# Fitting a helical minibinder to a Clostridium sigma factor

A tyrosine sits on one of this target's helices, offering a binder both a ring to lie against and a hydroxyl for hydrogen bonding. The target is a sigma-70 family RNA polymerase sigma factor from Clostridium, or possibly one domain of it.

Target sequence: MKIENNILEFDKLCSDAKSGNTDALKLIMEKLKPFIIKKSLNIHLKNYDIEDFISISNISLYKAIKCFDFKRKRNFFPYAIMTIKNNLNMEIRKASKNWMESSLDEHMEKGENVLLSSTERLMEDVFLNKQEVLELMKVLTLEEKNIILGVYYKNMSLADYARISKRDYKKCKNLKLKAIRKMRKFI

Starting binder, 68 residues: ESRPSRLRRAFPAFQRFSRAAQERNKLFYILRSGEDTSPAARKRFEEADARLREALKAFEKAAEEVLR

A model of the two together, with the target as the first chain:
């Protein structure tokens, strides 16, 4: 198993991205895309769309790259994963009518305690999330799959997707919403 | 302004950044492979690289507005 090589690759990519290499920045975000999508599908909040959670995750990852301190004998990958998870959880708490503050606020493991989990387990979780998204995609029609891939993996705006594929915008919007609803149902 | 509204602006900004990076990479590969090393090809790459830098700045601004 090459988990250690993948962890070191993330460290190298982070170092390159901090130095201004936008290819490294993009590659980090692409590598974590399936994990981000899976986590975003799991969250249901009134007045929030899946894209809002994807935005929180992308911003969290970008900030993690900028803030990561290589002098702290830690790998970037677990820091990035925990930053994303913590910020998504904070958004859920702020939007929820019933805070789950007891164990998290008073008994909350500091980032260090959560990061004491094996980095191998975090990498396995990210891999499992990738596989779960692939399985969820199987419930979609070809049209639904193509919209999800275009908008969320290829980062096309829905307007551009509809124009390039020569499809009606409103139909594409409805198919996208249906696809998201179908994937969330089987999660 | 609400948090969902700020988050909604950040998503298309990220999409534009990602697409600009993709375009710049395509043109960089054309130069690096030797497929087309003309001054016109280099100019197209430089223009795509500039567009990427502007798209990244726009995403950074949207991210800061979310974090405020």
């Amino acid at each position: 198993m090459k988990i250690e090589n993948n962890i070191l690759e993330f460290d190298k990519l982070c170092s390159d991205a901090k130095s201004g290499n936008t290819d490294a920045l993009k590659l980090i975000m692409e590598k974590l895309k399936p994990f981000i999508i899976k986590k975003s599908l799991n969250i249901h909040l009134k007045n929030y769309d899946i894209e809002d959670f994807i935005s929180i995750s992308n911003i969290s990852l970008y900030k993690a790259i900028k803030c990561f301190d290589f002098k702290r004998k830690r790998n970037f990958f677990p820091y990035a994963i925990m930053t994303i998870k913590n910020n998504l959880n904070m958004e859920i708490r702020k939007a929820s009518k019933n805070w789950m503050e007891s164990s998290l606020d008073e008994h909350m493991e500091k980032g260090e305690n959560v990061l004491l989990s094996s980095t191998e387990r975090l990498m396995e979780d990210v891999f499992l999330n990738k596989q779960e998204v692939l399985e969820l995609m199987k419930v979609l029609t070809l049209e639904e799959k193509n919209i999800i891939l275009g908008v969320y993996y290829k980062n096309m705006s829905l307007a551009d997707y509809a124009r390039i594929s020569k499809r009606d915008y409103k139909k594409c919007k409805n198919l996208k919403l249906k696809a998201i609803r179908k994937m969330r149902k089987f999660i | 302004e609400s948090r969902p509204s700020r988050l909604r602006r950040a998503f298309p900004a990220f999409q534009r950044f990602s697409r600009a990076a993709q375009e710049r990479n395509k043109l960089f590969y054309i130069l690096r492979s030797g497929e087309d090393t003309s001054p016109a090809a280099r100019k197209r790459f430089e223009e795509a690289d500039a567009r990427l830098r502007e798209a990244l700045k726009a995403f950074e601004k949207a991210a800061e507005e979310v974090l405020r």

All structures and binding outcomes here are predictions, with no experiment behind them.

That tyrosine, target Y62, meets the binder's second helix, while the first helix supplies most of the other contacts. Each design makes substitutions in the parent sequence, the best binder up to that point.

## The first helix across the site

F11W/N25L is predicted to make binding no different. Like the phenylalanine, binder W11 lies against target E51, I54 and Y152 and keeps a backbone hydrogen bond with S55, suggesting room for either ring. Binder L25 cannot replace the asparagine's hydrogen bond to target D23. The parent sequence stays.

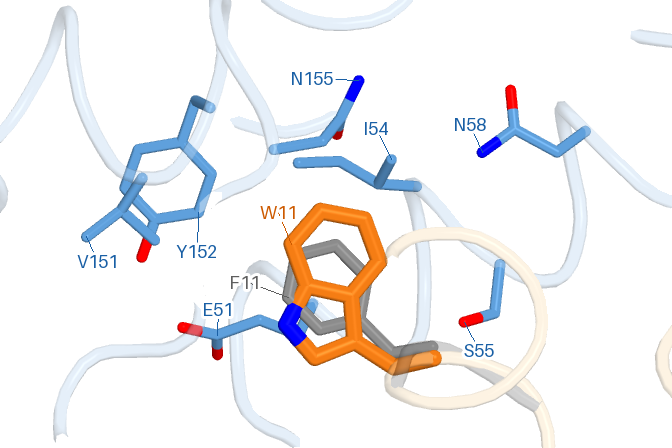
F11W near target E51, I54 and Y152, with the old side chain gray, the new one orange and target residues blue. In every panel, a dashed line is a polar contact in that particular model; the description keeps to bonds found in a majority of the models.

The F11L/F14H mutant is expected to bind far less avidly than the parent sequence. Binder L11 retains only target E51. Binder H14 still meets target M29 and N58, adding a hydrogen bond to N58 but leaving N155. Binder Q15 also loses its hydrogen bonds to the target backbone. Leucine may be too small to stand in for the ring, though either substitution could be responsible.

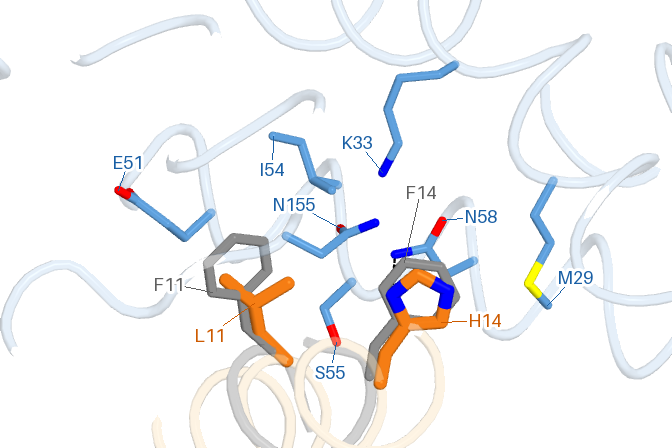
F11L and F14H among target M29, E51, I54 and N58.

Here is the computed call for Q15F/R19M: binding is sharply down. Binder Q15 hydrogen-bonds to the backbone of target V151 and M156, and binder R19 to that of K154. The new F15 merely rests against target K154, N155 and M156, while M19 finds no lasting partner. Exposed backbone probably needs polar partners, which neither replacement supplies.

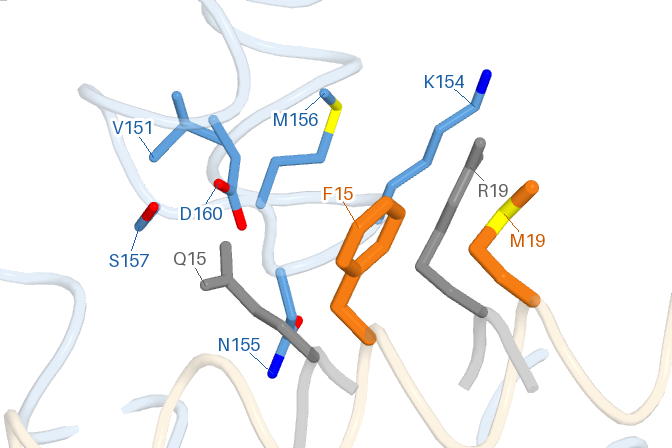
Q15F and R19M beside target V151, K154, N155 and M156.

R8K/A63M has essentially no effect on predicted binding. Binder K8 only grazes target D52, giving up the arginine's salt bridge there and its hydrogen bond to the N47 backbone. Binder M63 extends from target I59 to Y62 and K63. Either the changes offset each other or both matter little, and neither is kept.

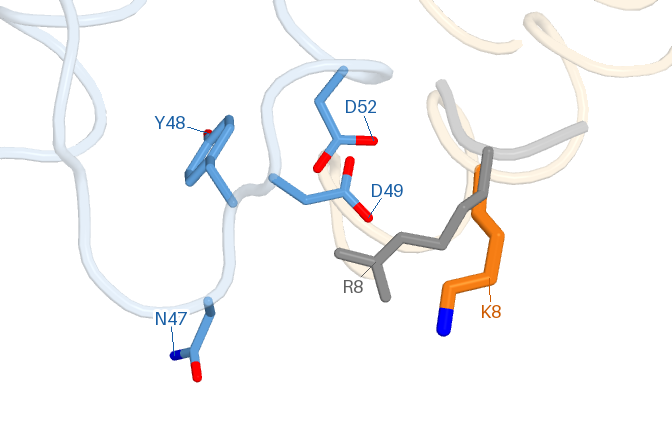
R8K beside target N47, D49 and D52.

What happens to modelled binding with R6L/S18M is that it goes up. Binder position 6 has no stable target contact before or after. Binder S18 hydrogen-bonds to target N155, whereas M18 trades that bond for packing across K26, M29, E30 and N155. A flexible, nonpolar side chain can cover the carbon stems of charged residues, which plausibly explains the gain, although L6 may contribute indirectly. This design becomes the parent sequence.

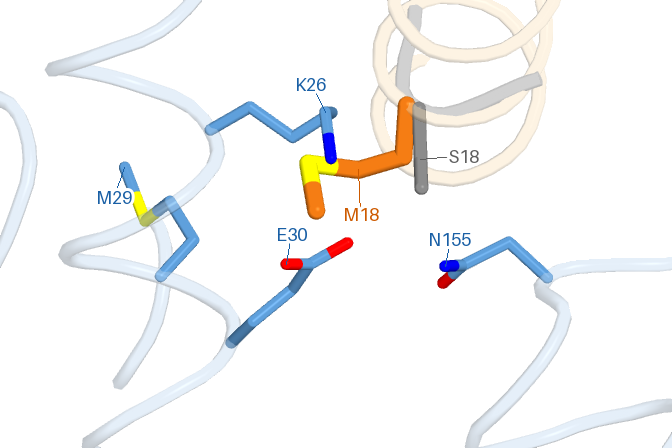
S18M among target K26, M29, E30 and N155.

## The binder's N-terminal end

In silico, the L7P/V66I variant's affinity falls far below that of the parent sequence. Binder L7 nestles against target Y48, D52, S55 and I56, with a backbone hydrogen bond to S55, but P7 reaches only D52. Binder I66 meets target I59 just as valine does. Proline lacks the backbone NH that sustains a helix, making it the likelier cause.

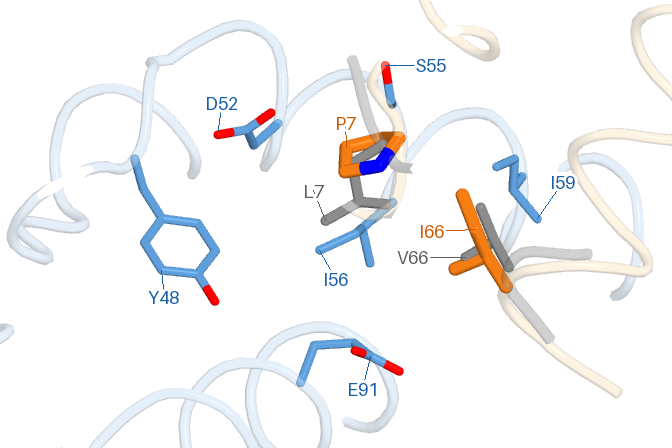
L7P and V66I with target Y48, D52, S55, I56 and I59.

L7H/F11S makes predicted binding much weaker. Binder H7 keeps target I56 and the S55 backbone bond and adds a hydrogen bond to E91, but leaves Y48 and D52. Binder S11 scarcely reaches target S55, abandoning the surface the ring covers. Binder Q15 again loses its bonds to the target backbone. One new polar contact apparently cannot repay so much lost packing.

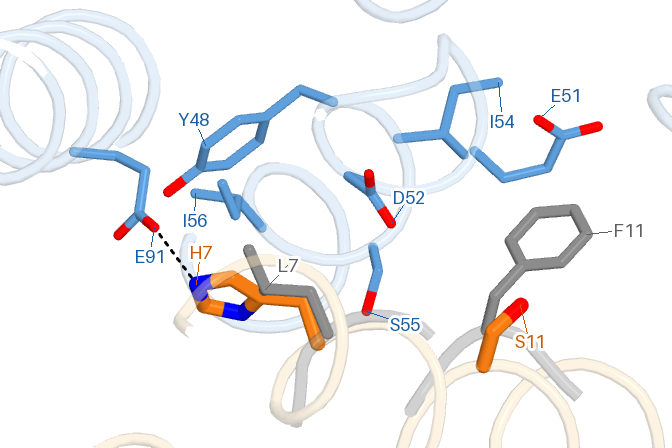
L7H and F11S near target I54, S55, I56 and E91.

The R3P/L56A mutant is predicted to bind less avidly than the parent sequence. Binder P3 gives up the arginine's salt bridge to target E91, though it also removes a positive charge from beside K94. Binder A56 loses the leucine's light contact with target T22, L25 and Y62. The cost could come from either position.

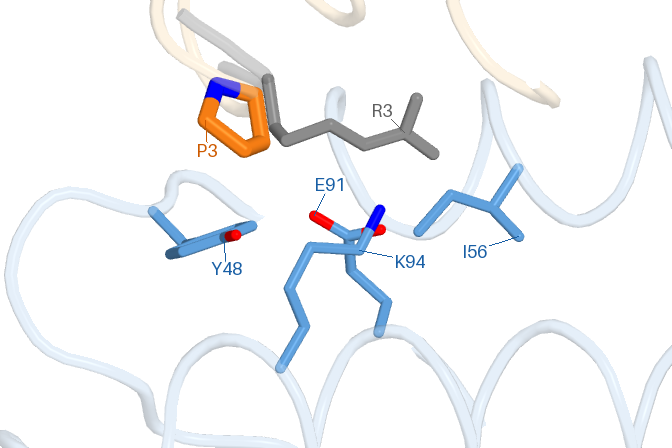
R3P near target Y48, E91 and K94.

For R3M/R53W, the computed call is that binding is flat. Binder M3 only brushes target Y48 and E91, and binder position 53 makes no sustained contact with either side chain. The E91 salt bridge thus seems dispensable, pointing to proline itself or L56A as the trouble in the previous design. The parent sequence is unchanged.

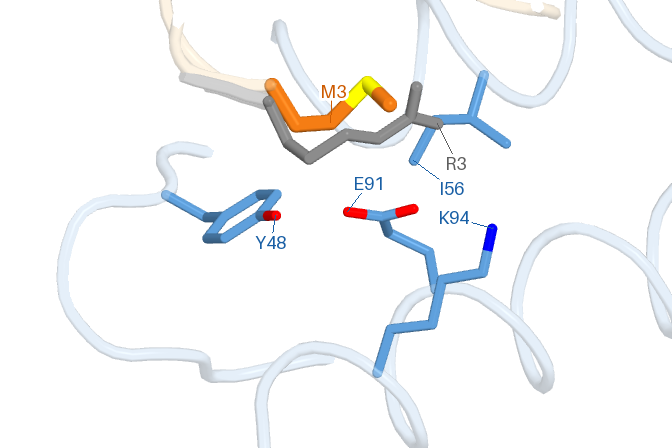
R3M beside target Y48, E91 and K94.

## The second helix and its neighbors on the first

L52T/L67E improves predicted binding. Binder T52 touches target T22 as the leucine does. Binder L67 lies against target I59 and K63, whereas E67 forms a salt bridge with K63. Elsewhere, binder F17 gains contact with target T22, and binder R53 hydrogen-bonds to the target's G20 backbone. Charge pairing is an attractive explanation, but neither substitution is tested alone. Both enter the parent sequence.

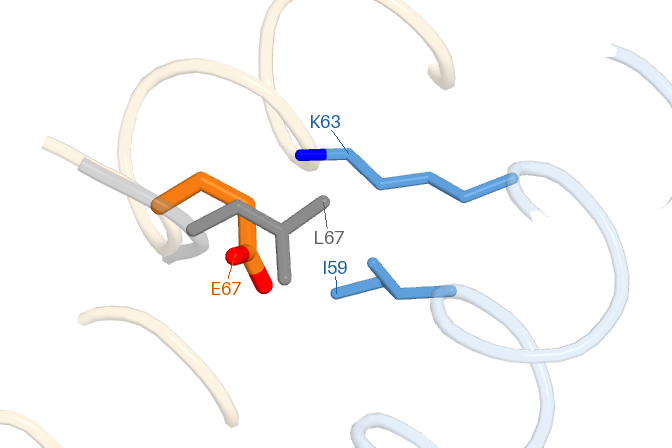
L67E beside target I59 and K63.

With F11E/V66P, modelled binding goes down steeply. Binder E11 exchanges the ring's contacts for a hydrogen bond to target N58, and brings a negative charge to a site bordered by target E51. Binder P66 loses target I59 and may distort the end of its helix. Both plausibly contribute.

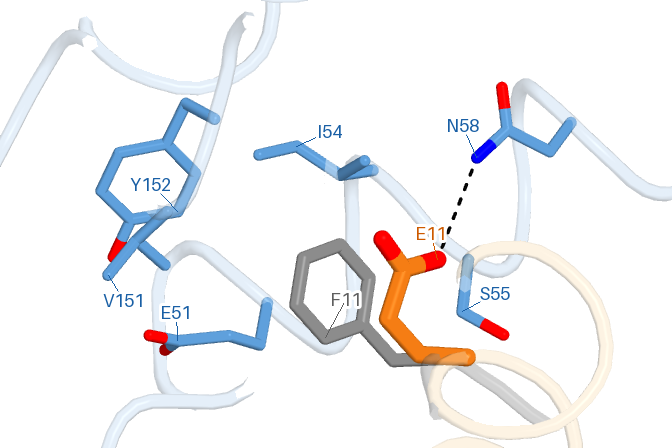
F11E among target E51, I54, N58 and Y152.

In silico, the A21Q/F59W variant's affinity is on par with the parent sequence. Binder Q21 keeps the alanine's contact with target K26, reaches D23 and hydrogen-bonds to T22. Binder W59 retains target N58, I59 and Y62 and adds M29, while binder T52 slips off target T22. The added contacts bring no evident benefit, and the design is set aside.

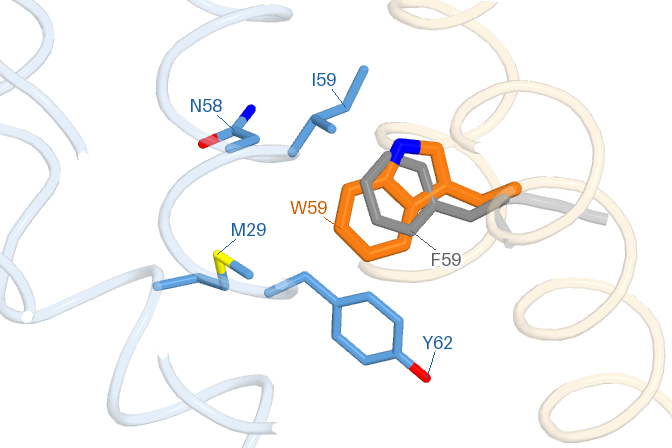
F59W against target M29, N58, I59 and Y62.

## Rim and center of the interface

F17L/N25A leaves predicted binding about the same. Binder F17 lies on target T22 and L25, whereas L17 only skims target L25. Binder A25 likewise withdraws from target D23. This edge appears to tolerate smaller side chains, but the parent sequence stands.

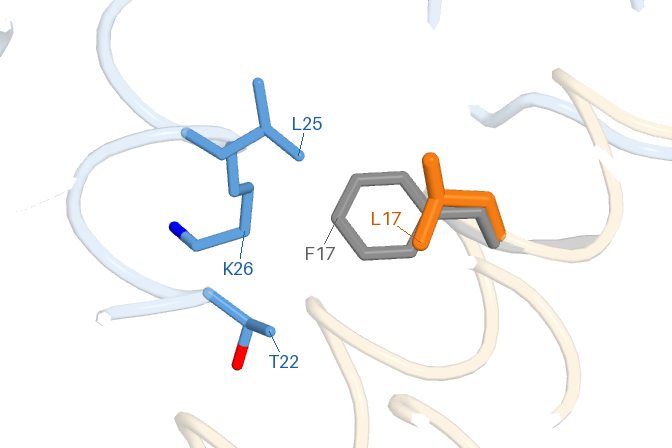
F17L near target T22, L25 and K26.

The R8H/N25K mutant is expected to bind much as the parent sequence does. Binder H8 loses the arginine's salt bridges to target D49 and D52 and its bond to the N47 backbone. Binder K25 leaves target D23 and places positive charge near K26. The contacts suggest a penalty and do not explain its absence. Neither substitution carries forward.

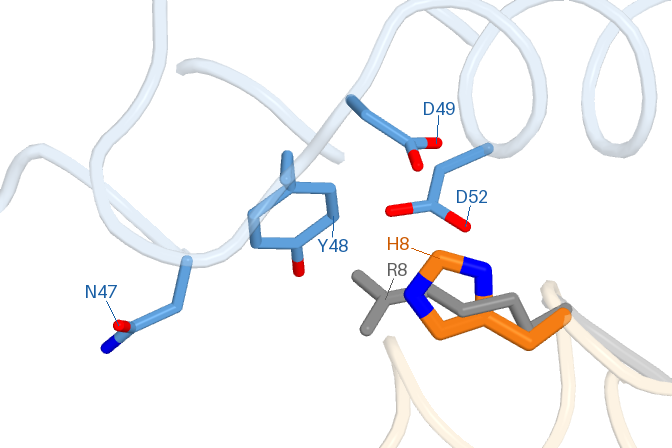
R8H near target N47, D49 and D52.

The computed call for F11E/F59L is that binding is down. Binder E11 again swaps ring packing for a hydrogen bond to target N58. Binder L59 holds target Y62 but lets go of N58 and I59. Lost aromatic coverage is a reasonable explanation. The decline is milder than with F11E/V66P, hinting that proline adds to the damage there.

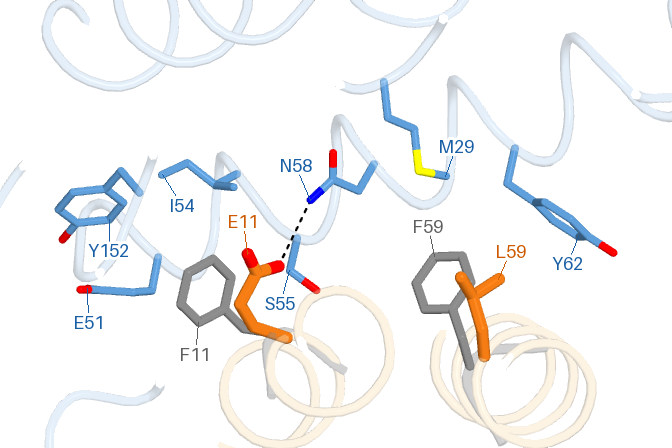
F11E and F59L with target E51, I54, N58, Y62 and Y152.

## The whole interface

The best design combines R6L/S18M with L52T/L67E. It is predicted to bind better than the starting binder, and its interface is modelled with confidence.

Final binder: ESRPSLLRRAFPAFQRFMRAAQERNKLFYILRSGEDTSPAARKRFEEADARTREALKAFEKAAEEVER

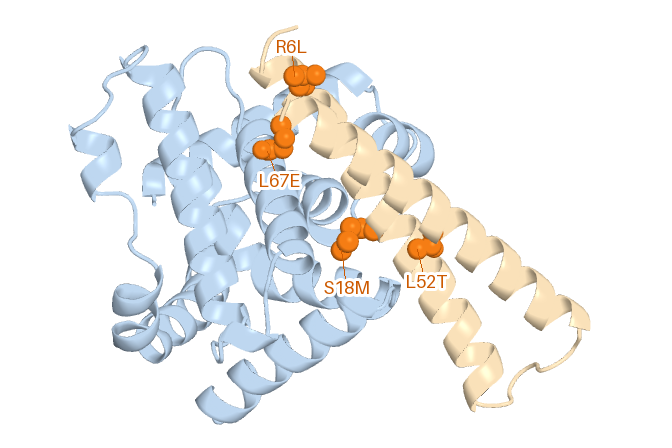
The final complex, with the target pale blue, the binder pale orange and side chains that differ from the start as orange spheres.

Because substitutions come in pairs, lessons about single positions are inferences. The predictions most consistently favor a large aromatic at binder position 11, phenylalanine or tryptophan, against target E51, I54 and Y152. They also favor leucine at 7 over target S55 and I56, phenylalanine at 14 by M29 and N58, and an aromatic at 59 beside I59 and Y62.

Around these, the favored binder has methionine at 18 spanning target K26, M29 and E30, glutamate at 67 facing K63, and polar side chains at 15 and 19, with Q15 bonding to the backbone of target V151 and M156. Binder positions 8, 17, 21 and 25 look more forgiving, and the salt bridges from 3 and 8 appear optional.

The predictions argue against nonaromatic residues at binder position 11, making both 15 and 19 hydrophobic, and placing proline in either helix.